A surface that mixes charged side chains with exposed hydrocarbon poses a double problem: a binder must cover the nonpolar groups while replacing the water it strips from the polar ones. The site considered here, formed by helices, loops and strands of a Clostridium acetyltransferase (GNAT) domain-containing protein, was of this kind, and the binder was an antibody Fv. All structures and effects described are predictions from models, and none was checked by experiment.

Target sequence: MLSHKGTEAINADRLLLRRFELSDAYDMFKNWANDSEVTKFLSWKPHSSIEVTKEILEKWGNEYNNNIYNWAIELKEIGEVIGSICIVKLDEKNYSCEIGYCTSRIYWGKGIMSESLKAVIDYLFLK

Starting antibody: VH: EVQLVQSGAEVKKPGASVKVSCKASGYASNILWSYWVRQAPGQGLEWIGEINTYTGQTNFNEKFKSRATLTVDTSTSTAYLELSSLRSEDTAVYYCARGNSFKYWGQGTLVTVSS VL: DIQMTQSPSSLSASVGDRVTITCKASQNIDKFLAWFQQKPGKAPKGLIYSATKLHSGVPSRFSGSGSGTDFTLTISSLQPEDFATYYCQQNYELPPTFGQGTKVEIK

Co-folded model of the target and the binder:
């Protein structure tokens, strides 16, 4: 049985993984959610306005009480939210999970996904 | 730390153009949005516009839209503001900033427009 | 455009005093408000973002509060280095706009 409960803050090397807050809407919208090149491989369309982003973050904020796994990826050096990592499916019996991940294009190929993934896997299975 | 270094002071005549540079070093080169703000002598802060340093997308204050041009040179991590058809009212310190919360600021560039 | 109105426009206080500066937005901006400090001859410096969050390296005597239209910057114990002009700024919608500033003078 895994000992973790939902989205708890995870401090990684360059990154702080934490719950989304409504005030993250500006970073999310400007850094990735409005970018069609980021969203073209995803199941959702780019956000047409910051109001769409705010609505999504309000919904996610209400869901944290149900122990969901959905982290904002904050880059500590600049204090901005640059992406998200979440658990789509979790199989506790087999110690496996399916991860959803998305970041601002400027950070593609810079090891952000690897650092985030390692931090989440360690949180879920090794702590 | 983020460093933003701007070009030196300029003196211009009315009707001329000025181009101010803002070079980012270190982590500043990985910050997506760059902003331009000015401050006339004894006055408050006024936002001019912004540029996405990756895509080149721009948004402008309507006041400056017809006269301002924002560009970025990614190879040097340098953003540029060009302001044309200068008037005496354009005398100000021009600042670049980076980060969505305007966390990081350049040292400012004084542009003096006088006949 | 969203107007940002600060009060007072200036104040004088002694070292150790609690100082409060207010900022009012002409419409609801949720918590999309920042506070900046500017010393004479220097660039502005970010203090607070998202109405209440301190930038790293900012002394804990600075705090922000408020949501919606009414916001407050508080300096719990004024220090000599806090002599400056303070600006609020909304980033809820374009164009971002600044308050007119509050000059804090040390007696």
């Amino acid at each position: 049985m895994l000992s973790h409960k939902g989205t708890e803050a995870i401090n990684a090397d360059r990154l702080l993984l934490r719950r989304f807050e409504l005030s993250d809407a500006y970073d999310m919208f400007k850094n990735w959610a409005n970018d069609s090149e980021v969203t073209k491989f995803l199941s959702w369309k780019p956000h047409s306005s910051i109001e769409v982003t705010k609505e999504i973050l309000e919904k996610w904020g209400n869901e944290y009480n149900n122990n969901i796994y959905n982290w904002a990826i904050e880059l500590k050096e600049i204090g901005e939210v640059i992406g998200s990592i979440c658990i789509v499916k979790l199989d506790e019996k087999n110690y496996s999970c399916e991860i959803g991940y998305c970041t601002s294009r400027i950070y593609w190929g810079k090891g952000i996904m690897s650092e985030s993934l390692k931090a989440v896997i360690d949180y879920l299975f090794l702590k | 730390e983020v460093q933003l270094v701007q070009s030196g002071a300029e003196v211009k005549k009315p009707g001329a153009s000025v181009k101010v540079s803002c070079k980012a070093s270190g982590y500043a080169s990985n910050i997506l949005w760059s902003y331009w703000v000015r401050q006339a002598p004894g006055q408050g802060l006024e936002w001019i516009g912004e540029i996405n340093t990756y895509t080149g997308q721009t948004n402008f204050n309507e006041k400056f839209k017809s006269r301002a041009t924002l560009t970025v040179d990614t190879s040097t991590s340098t953003a540029y503001l060009e302001l044309s058809s200068l008037r005496s009212e354009d005398t100000a310190v021009y600042y670049c900033a980076r980060g969505n919360s305007f966390k990081y600021w350049g040292q400012g560039t004084l542009v003096t427009v006088s006949s | 455009d969203i107007q940002m109105t600060q009060s007072p426009s200036s104040l004088s206080a002694s070292v150790g005093d609690r100082v409060t500066i207010t900022c009012k937005a002409s419409q609801n901006i949720d918590k999309f408000l920042a506070w900046f400090q500017q010393k004479p001859g220097k660039a502005p410096k970010g203090l607070i973002y998202s109405a209440t969050k301190l930038h790293s390296g900012v002394p804990s005597r600075f705090s922000g509060s408020g949501s919606g239209t009414d916001f407050t910057l508080t300096i719990s114990s004024l220090q000599p280095e806090d002599f400056a002009t303070y600006y609020c700024q909304q980033n809820y919608e374009l164009p971002p706009t600044f308050g007119q500033g509050t000059k804090v003078e040390i007696k």

Heavy- and light-chain residues carry the prefixes H: and L:, numbered sequentially along each chain, and target residues have no prefix. Each design was built on and compared with the reference, the best design up to that point.

The first design carried H:G99N in CDR-H3, where the glycine had only grazed Glu80. Predicted affinity was higher, and this became the reference. The asparagine lay against Glu80 and hydrogen-bonded to it and to the Ile78 backbone. Its amide probably supplied polar partners that glycine, lacking a side chain, could not offer.

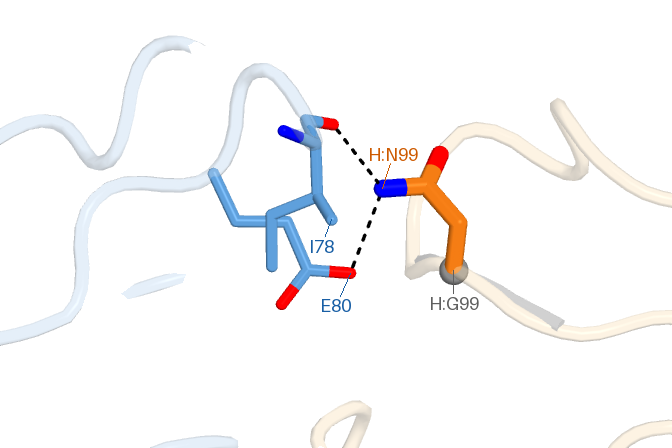
H:G99N beside Ile78 and Glu80, with the old side chain gray, the new one orange and target residues blue. In every panel, a dashed line is a polar contact in that particular model; the text counts only contacts that most of the models share.

In CDR-L3, L:N91L replaced an asparagine that rested on Tyr26. Predicted affinity was essentially unchanged, and the reference stood. Leucine rested on the same ring, suggesting that the contact tolerated either an amide or a hydrocarbon. New polar links from L:Asp30 and L:Tyr92 to Lys54 brought no evident gain.

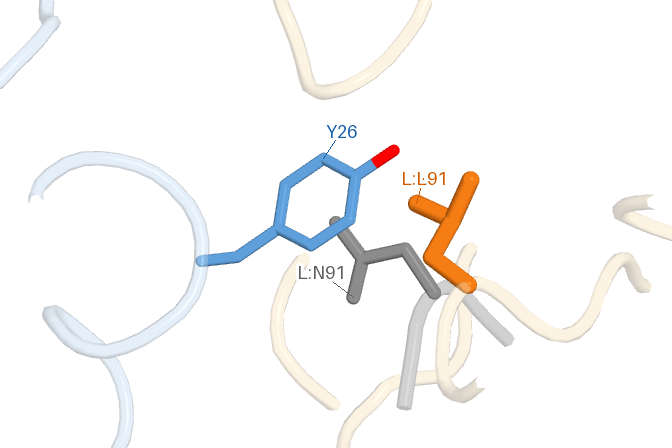
L:N91L and Tyr26.

L:H55F altered a CDR-L2 histidine with no persistent target contact. It was predicted neither to improve nor to impair binding, and was set aside. The phenylalanine only brushed Ile78, perhaps too lightly to matter. H:Tyr104 gained contacts with Glu77 and Ile78, while L:Phe32 lost Ala25.

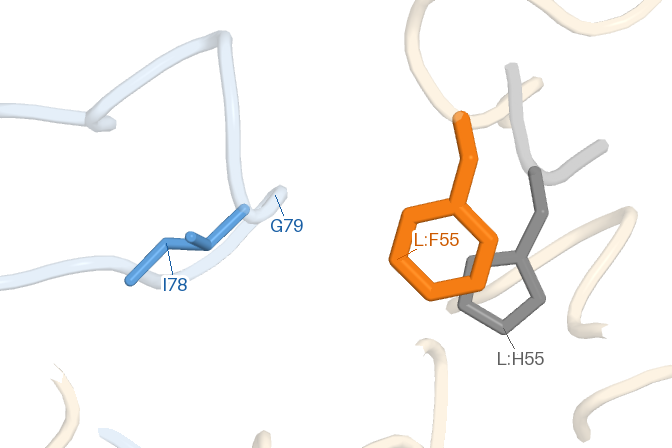
L:H55F with Ile78 and Gly79.

H:L32I+H:Y54L changed a CDR-H1 leucine lying on Asn31 and Ile106, and a CDR-H2 tyrosine lying on Arg105. The pair was predicted to improve binding and was carried forward. Isoleucine retained Ile106, the new leucine lightly touched Arg105 and Ile106, and the H:Asn100 backbone gained a hydrogen bond to Tyr26. Smaller or reshaped side chains may have let the loops settle better, but neither substitution could be credited individually.

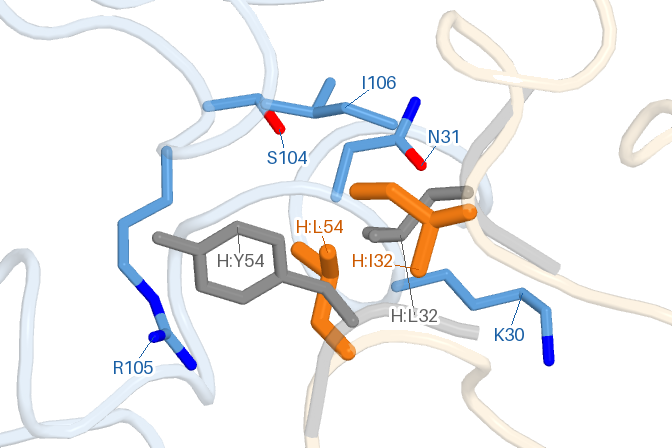
H:L32I+H:Y54L with Asn31, Arg105 and Ile106.

L:D30N removed the charge from a CDR-L1 aspartate that sat against Leu22. Predicted affinity held level, so the aspartate stayed. Asparagine made the same contact, as might be expected of a similarly shaped residue beside a nonpolar neighbor.

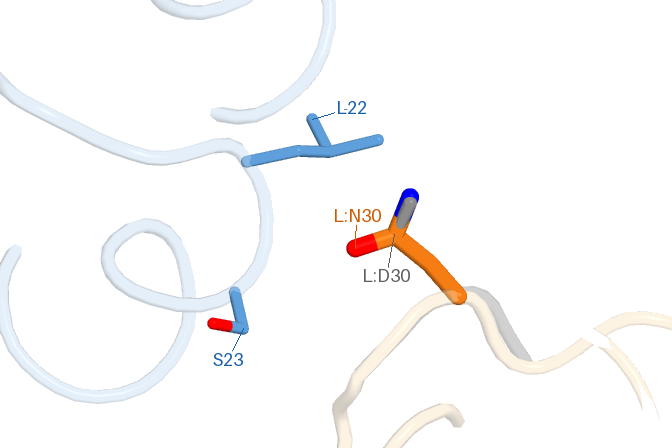
L:D30N near Leu22 and Ser23.

H:N30D introduced a charge in CDR-H1. The original asparagine lay against Tyr107, bonded to it through its own backbone, and also hydrogen-bonded to Lys110. With no clear change in predicted affinity, the reference was kept. Aspartate formed a salt bridge with Lys110 but gave up Tyr107, and the gain and loss may have canceled.

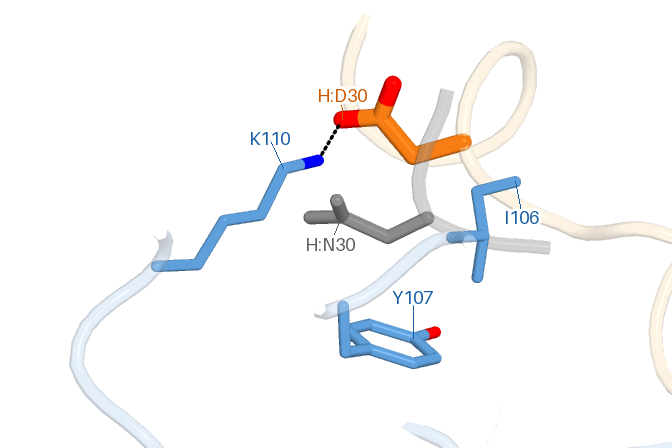
H:N30D with Tyr107 and Lys110.

Next door, H:I31L replaced an isoleucine in only glancing contact with Ile78, Glu80 and Ile106. Predicted affinity rose, making this the new reference. Leucine settled against Ile78. Since the two residues are isomers, the benefit probably came from shape, with the branch farther from the backbone fitting this hydrophobic partner better.

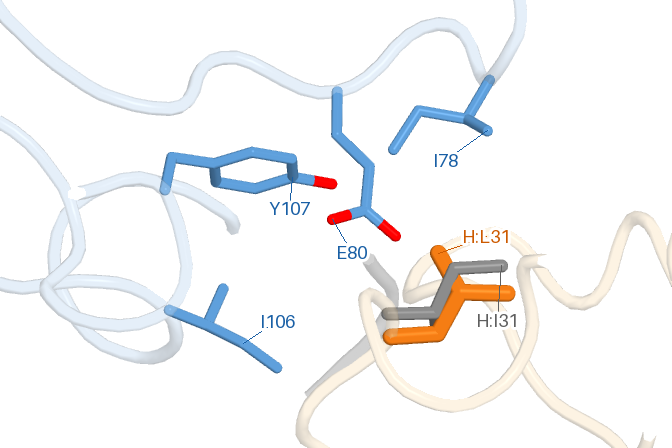
H:I31L among Ile78, Glu80 and Ile106.

H:N99G restored the original glycine, removing the asparagine that bonded to Glu80 and the Ile78 backbone. The reversal was predicted to impair binding and was rejected. Glycine again barely reached Glu80, and H:Asn30 lost its hold on Tyr107. The amide thus appeared to remain useful after the neighboring loops had changed.

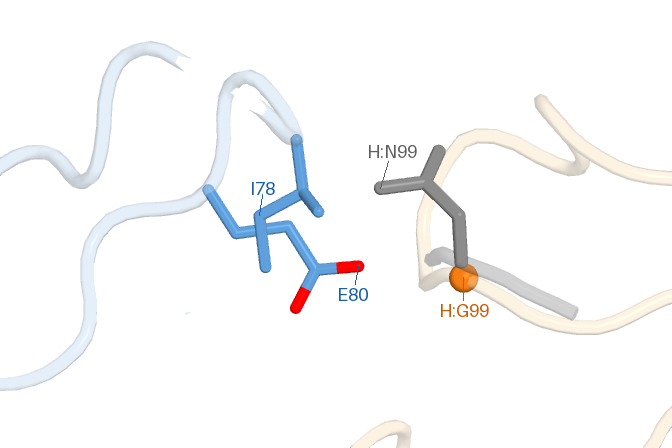
H:N99G beside Ile78 and Glu80.

L:N91L was then tried on the current reference, where the asparagine still lay on Tyr26. Predicted affinity was about the same, and the substitution was not kept. Leucine again took over the contact, its greater hydrophobicity apparently adding nothing.

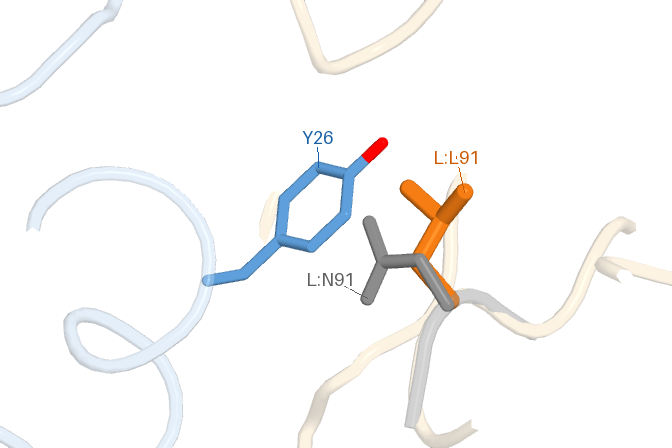
L:N91L against Tyr26.

H:N30Q+L:D30N lengthened the heavy-chain residue that engaged Tyr107 and Lys110 and neutralized the light-chain residue on Leu22. The combination left predicted affinity much as it was and did not displace the reference. Glutamine only skimmed Ile106, Tyr107 and Lys110, while asparagine preserved the Leu22 contact. The hydrogen bonds of H:Asn30 therefore seemed dispensable.

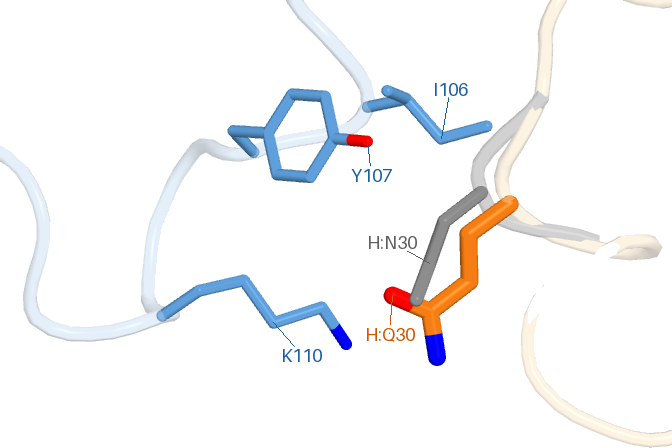
H:N30Q with Ile106, Tyr107 and Lys110.

H:K103N shortened a CDR-H3 lysine that hydrogen-bonded to the Glu77 backbone. No appreciable effect on binding was predicted, and the lysine was retained. Asparagine had no lasting target contact, and L:Ser56 also lost its bond to the Glu77 backbone. Water may have replaced these bonds at little cost.

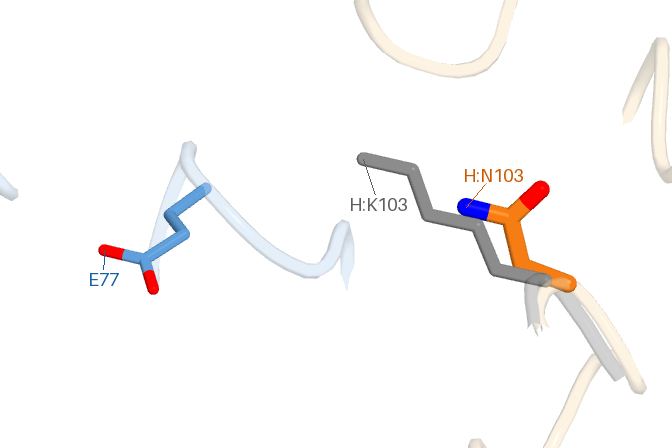
H:K103N and Glu77.

L:D30N+L:N91L combined the substitutions at the residues touching Leu22 and Tyr26. Predicted affinity stayed level, as did the choice of reference. Both contacts survived, and H:Tyr27 came to rest on Ile78. Two individually neutral changes showed no sign of reinforcing each other.

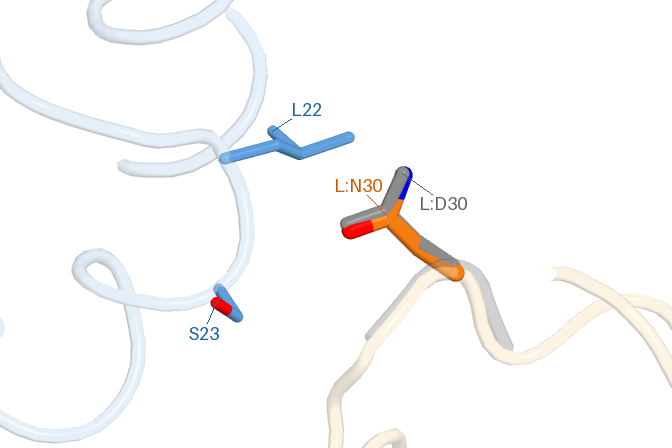
L:D30N beside Leu22 and Ser23.

H:Y35N removed a CDR-H1 aromatic ring that lay against Lys30. Predicted affinity was lower, and the design was dropped. Asparagine made no stable target contact. H:Asn99 exchanged its bond to the Ile78 backbone for one to Asn31, H:Ser101 bonded to Ile78 and Glu80, and H:Asn30 lost Tyr107. The ring probably both covered the hydrocarbon stem of Lys30 and helped position the surrounding loops.

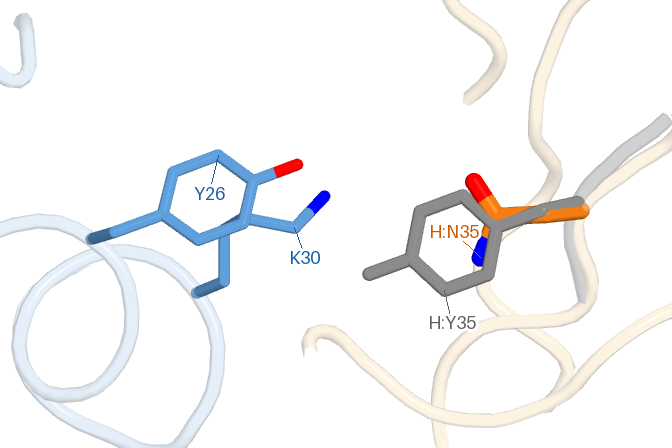
H:Y35N with Tyr26 and Lys30.

H:L31V+L:K53E shortened the leucine on Ile78 and reversed the charge of a CDR-L2 lysine, which formed a salt bridge with Glu21 but lay near the like-charged Arg18. Predicted affinity was far lower, and both were discarded. Valine still met Ile78, but glutamate found no steady partner, not even Arg18, and H:Asn30 lost its packing on Tyr107 and its bond to Lys110. Loss of the salt bridge was a plausible cause, although a poorer fit of the β-branched valine could have contributed.

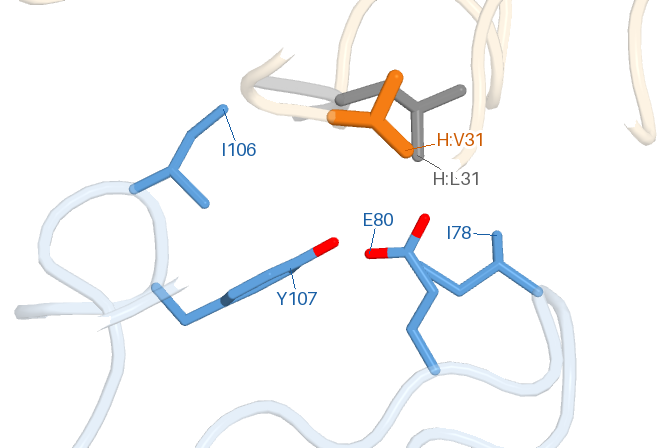
H:L31V among Ile78, Glu80 and Ile106.

L:F32L replaced a CDR-L1 phenylalanine that spread across Leu22, Ser23, Ala25, Tyr26 and Lys54. It was predicted to impair binding, so the ring stayed. Leucine held only Ser23; elsewhere, L:Ser56 lost its bond to Glu77 and H:Tyr27 moved against that residue. Hydrophobicity alone seemed insufficient, as this helical patch apparently needed a broad, flat face.

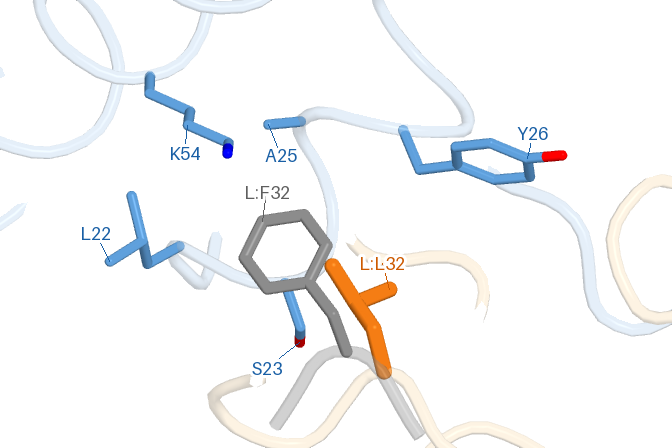
L:F32L with Leu22, Ser23, Ala25, Tyr26 and Lys54.

H:N100K+L:F32S changed the same phenylalanine along with a CDR-H3 asparagine. That asparagine lay against Tyr26, Lys30 and Glu80, hydrogen-bonded to Asp27 and Asn31, and bonded through its backbone to Tyr26 and Glu80. Predicted affinity fell sharply, and the reference was retained. Lysine formed a salt bridge with Asp27 and still engaged Tyr26 and Glu80, but lost Lys30, Asn31 and the backbone bond to Tyr26. Serine scarcely touched Ser23. A new salt bridge from L:Lys53 to Glu74 did not make up the deficit. Removing the ring probably hurt again, but the share due to each substitution was unresolved.

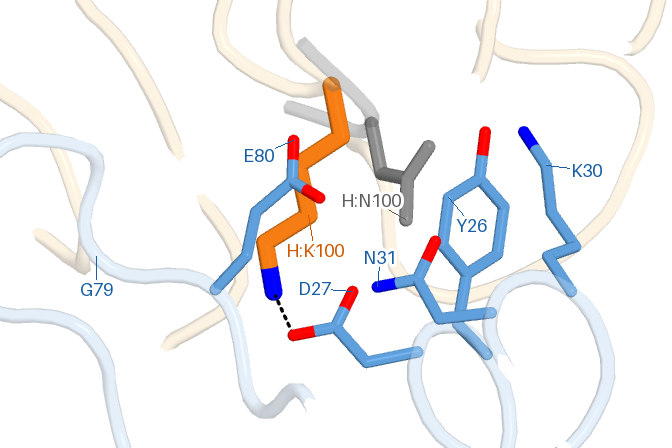
H:N100K with Tyr26, Asp27, Lys30, Asn31 and Glu80.

The best design overall carried H:I31L+H:L32I+H:Y54L+H:G99N, with the light chain unchanged. Its predicted affinity was far higher than that of the starting antibody, and its interface was modelled with confidence.

Final antibody: VH: EVQLVQSGAEVKKPGASVKVSCKASGYASNLIWSYWVRQAPGQGLEWIGEINTLTGQTNFNEKFKSRATLTVDTSTSTAYLELSSLRSEDTAVYYCARNNSFKYWGQGTLVTVSS VL: DIQMTQSPSSLSASVGDRVTITCKASQNIDKFLAWFQQKPGKAPKGLIYSATKLHSGVPSRFSGSGSGTDFTLTISSLQPEDFATYYCQQNYELPPTFGQGTKVEIK

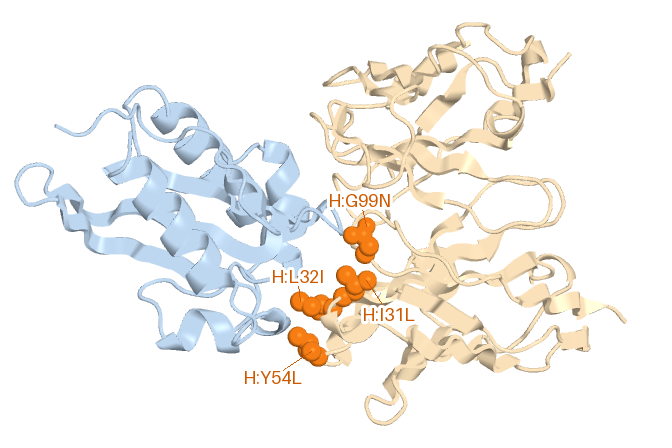
The whole final complex, with the target pale blue, the antibody pale orange and side chains differing from the start as orange spheres.

The predictions favored a binder that combined well-placed amides with closely fitting nonpolar groups. Around Ile78 and Glu80, they favored asparagine at H:99 for hydrogen bonding and leucine at H:31 for packing. Near Ile106, they preferred H:Ile32 and H:Leu54, judged only as a pair. Aromatic rings were favored at L:32, over the patch around Tyr26, and at H:35, against Lys30, which H:Trp33 and H:Glu50 also engaged. The polar network of H:Asn100 and the salt bridge from L:Lys53 to Glu21 appeared worth preserving, though each was altered only alongside another substitution.

Positions H:30, H:103, L:30, L:55 and L:91 tolerated the replacements tried without predicted gain. The changes to avoid were shrinking the rings at L:32 or H:35, removing the amide at H:99, and the combinations that put glutamate at L:53 or lysine at H:100. A new salt bridge or a more hydrophobic side chain was not in itself enough to raise predicted affinity.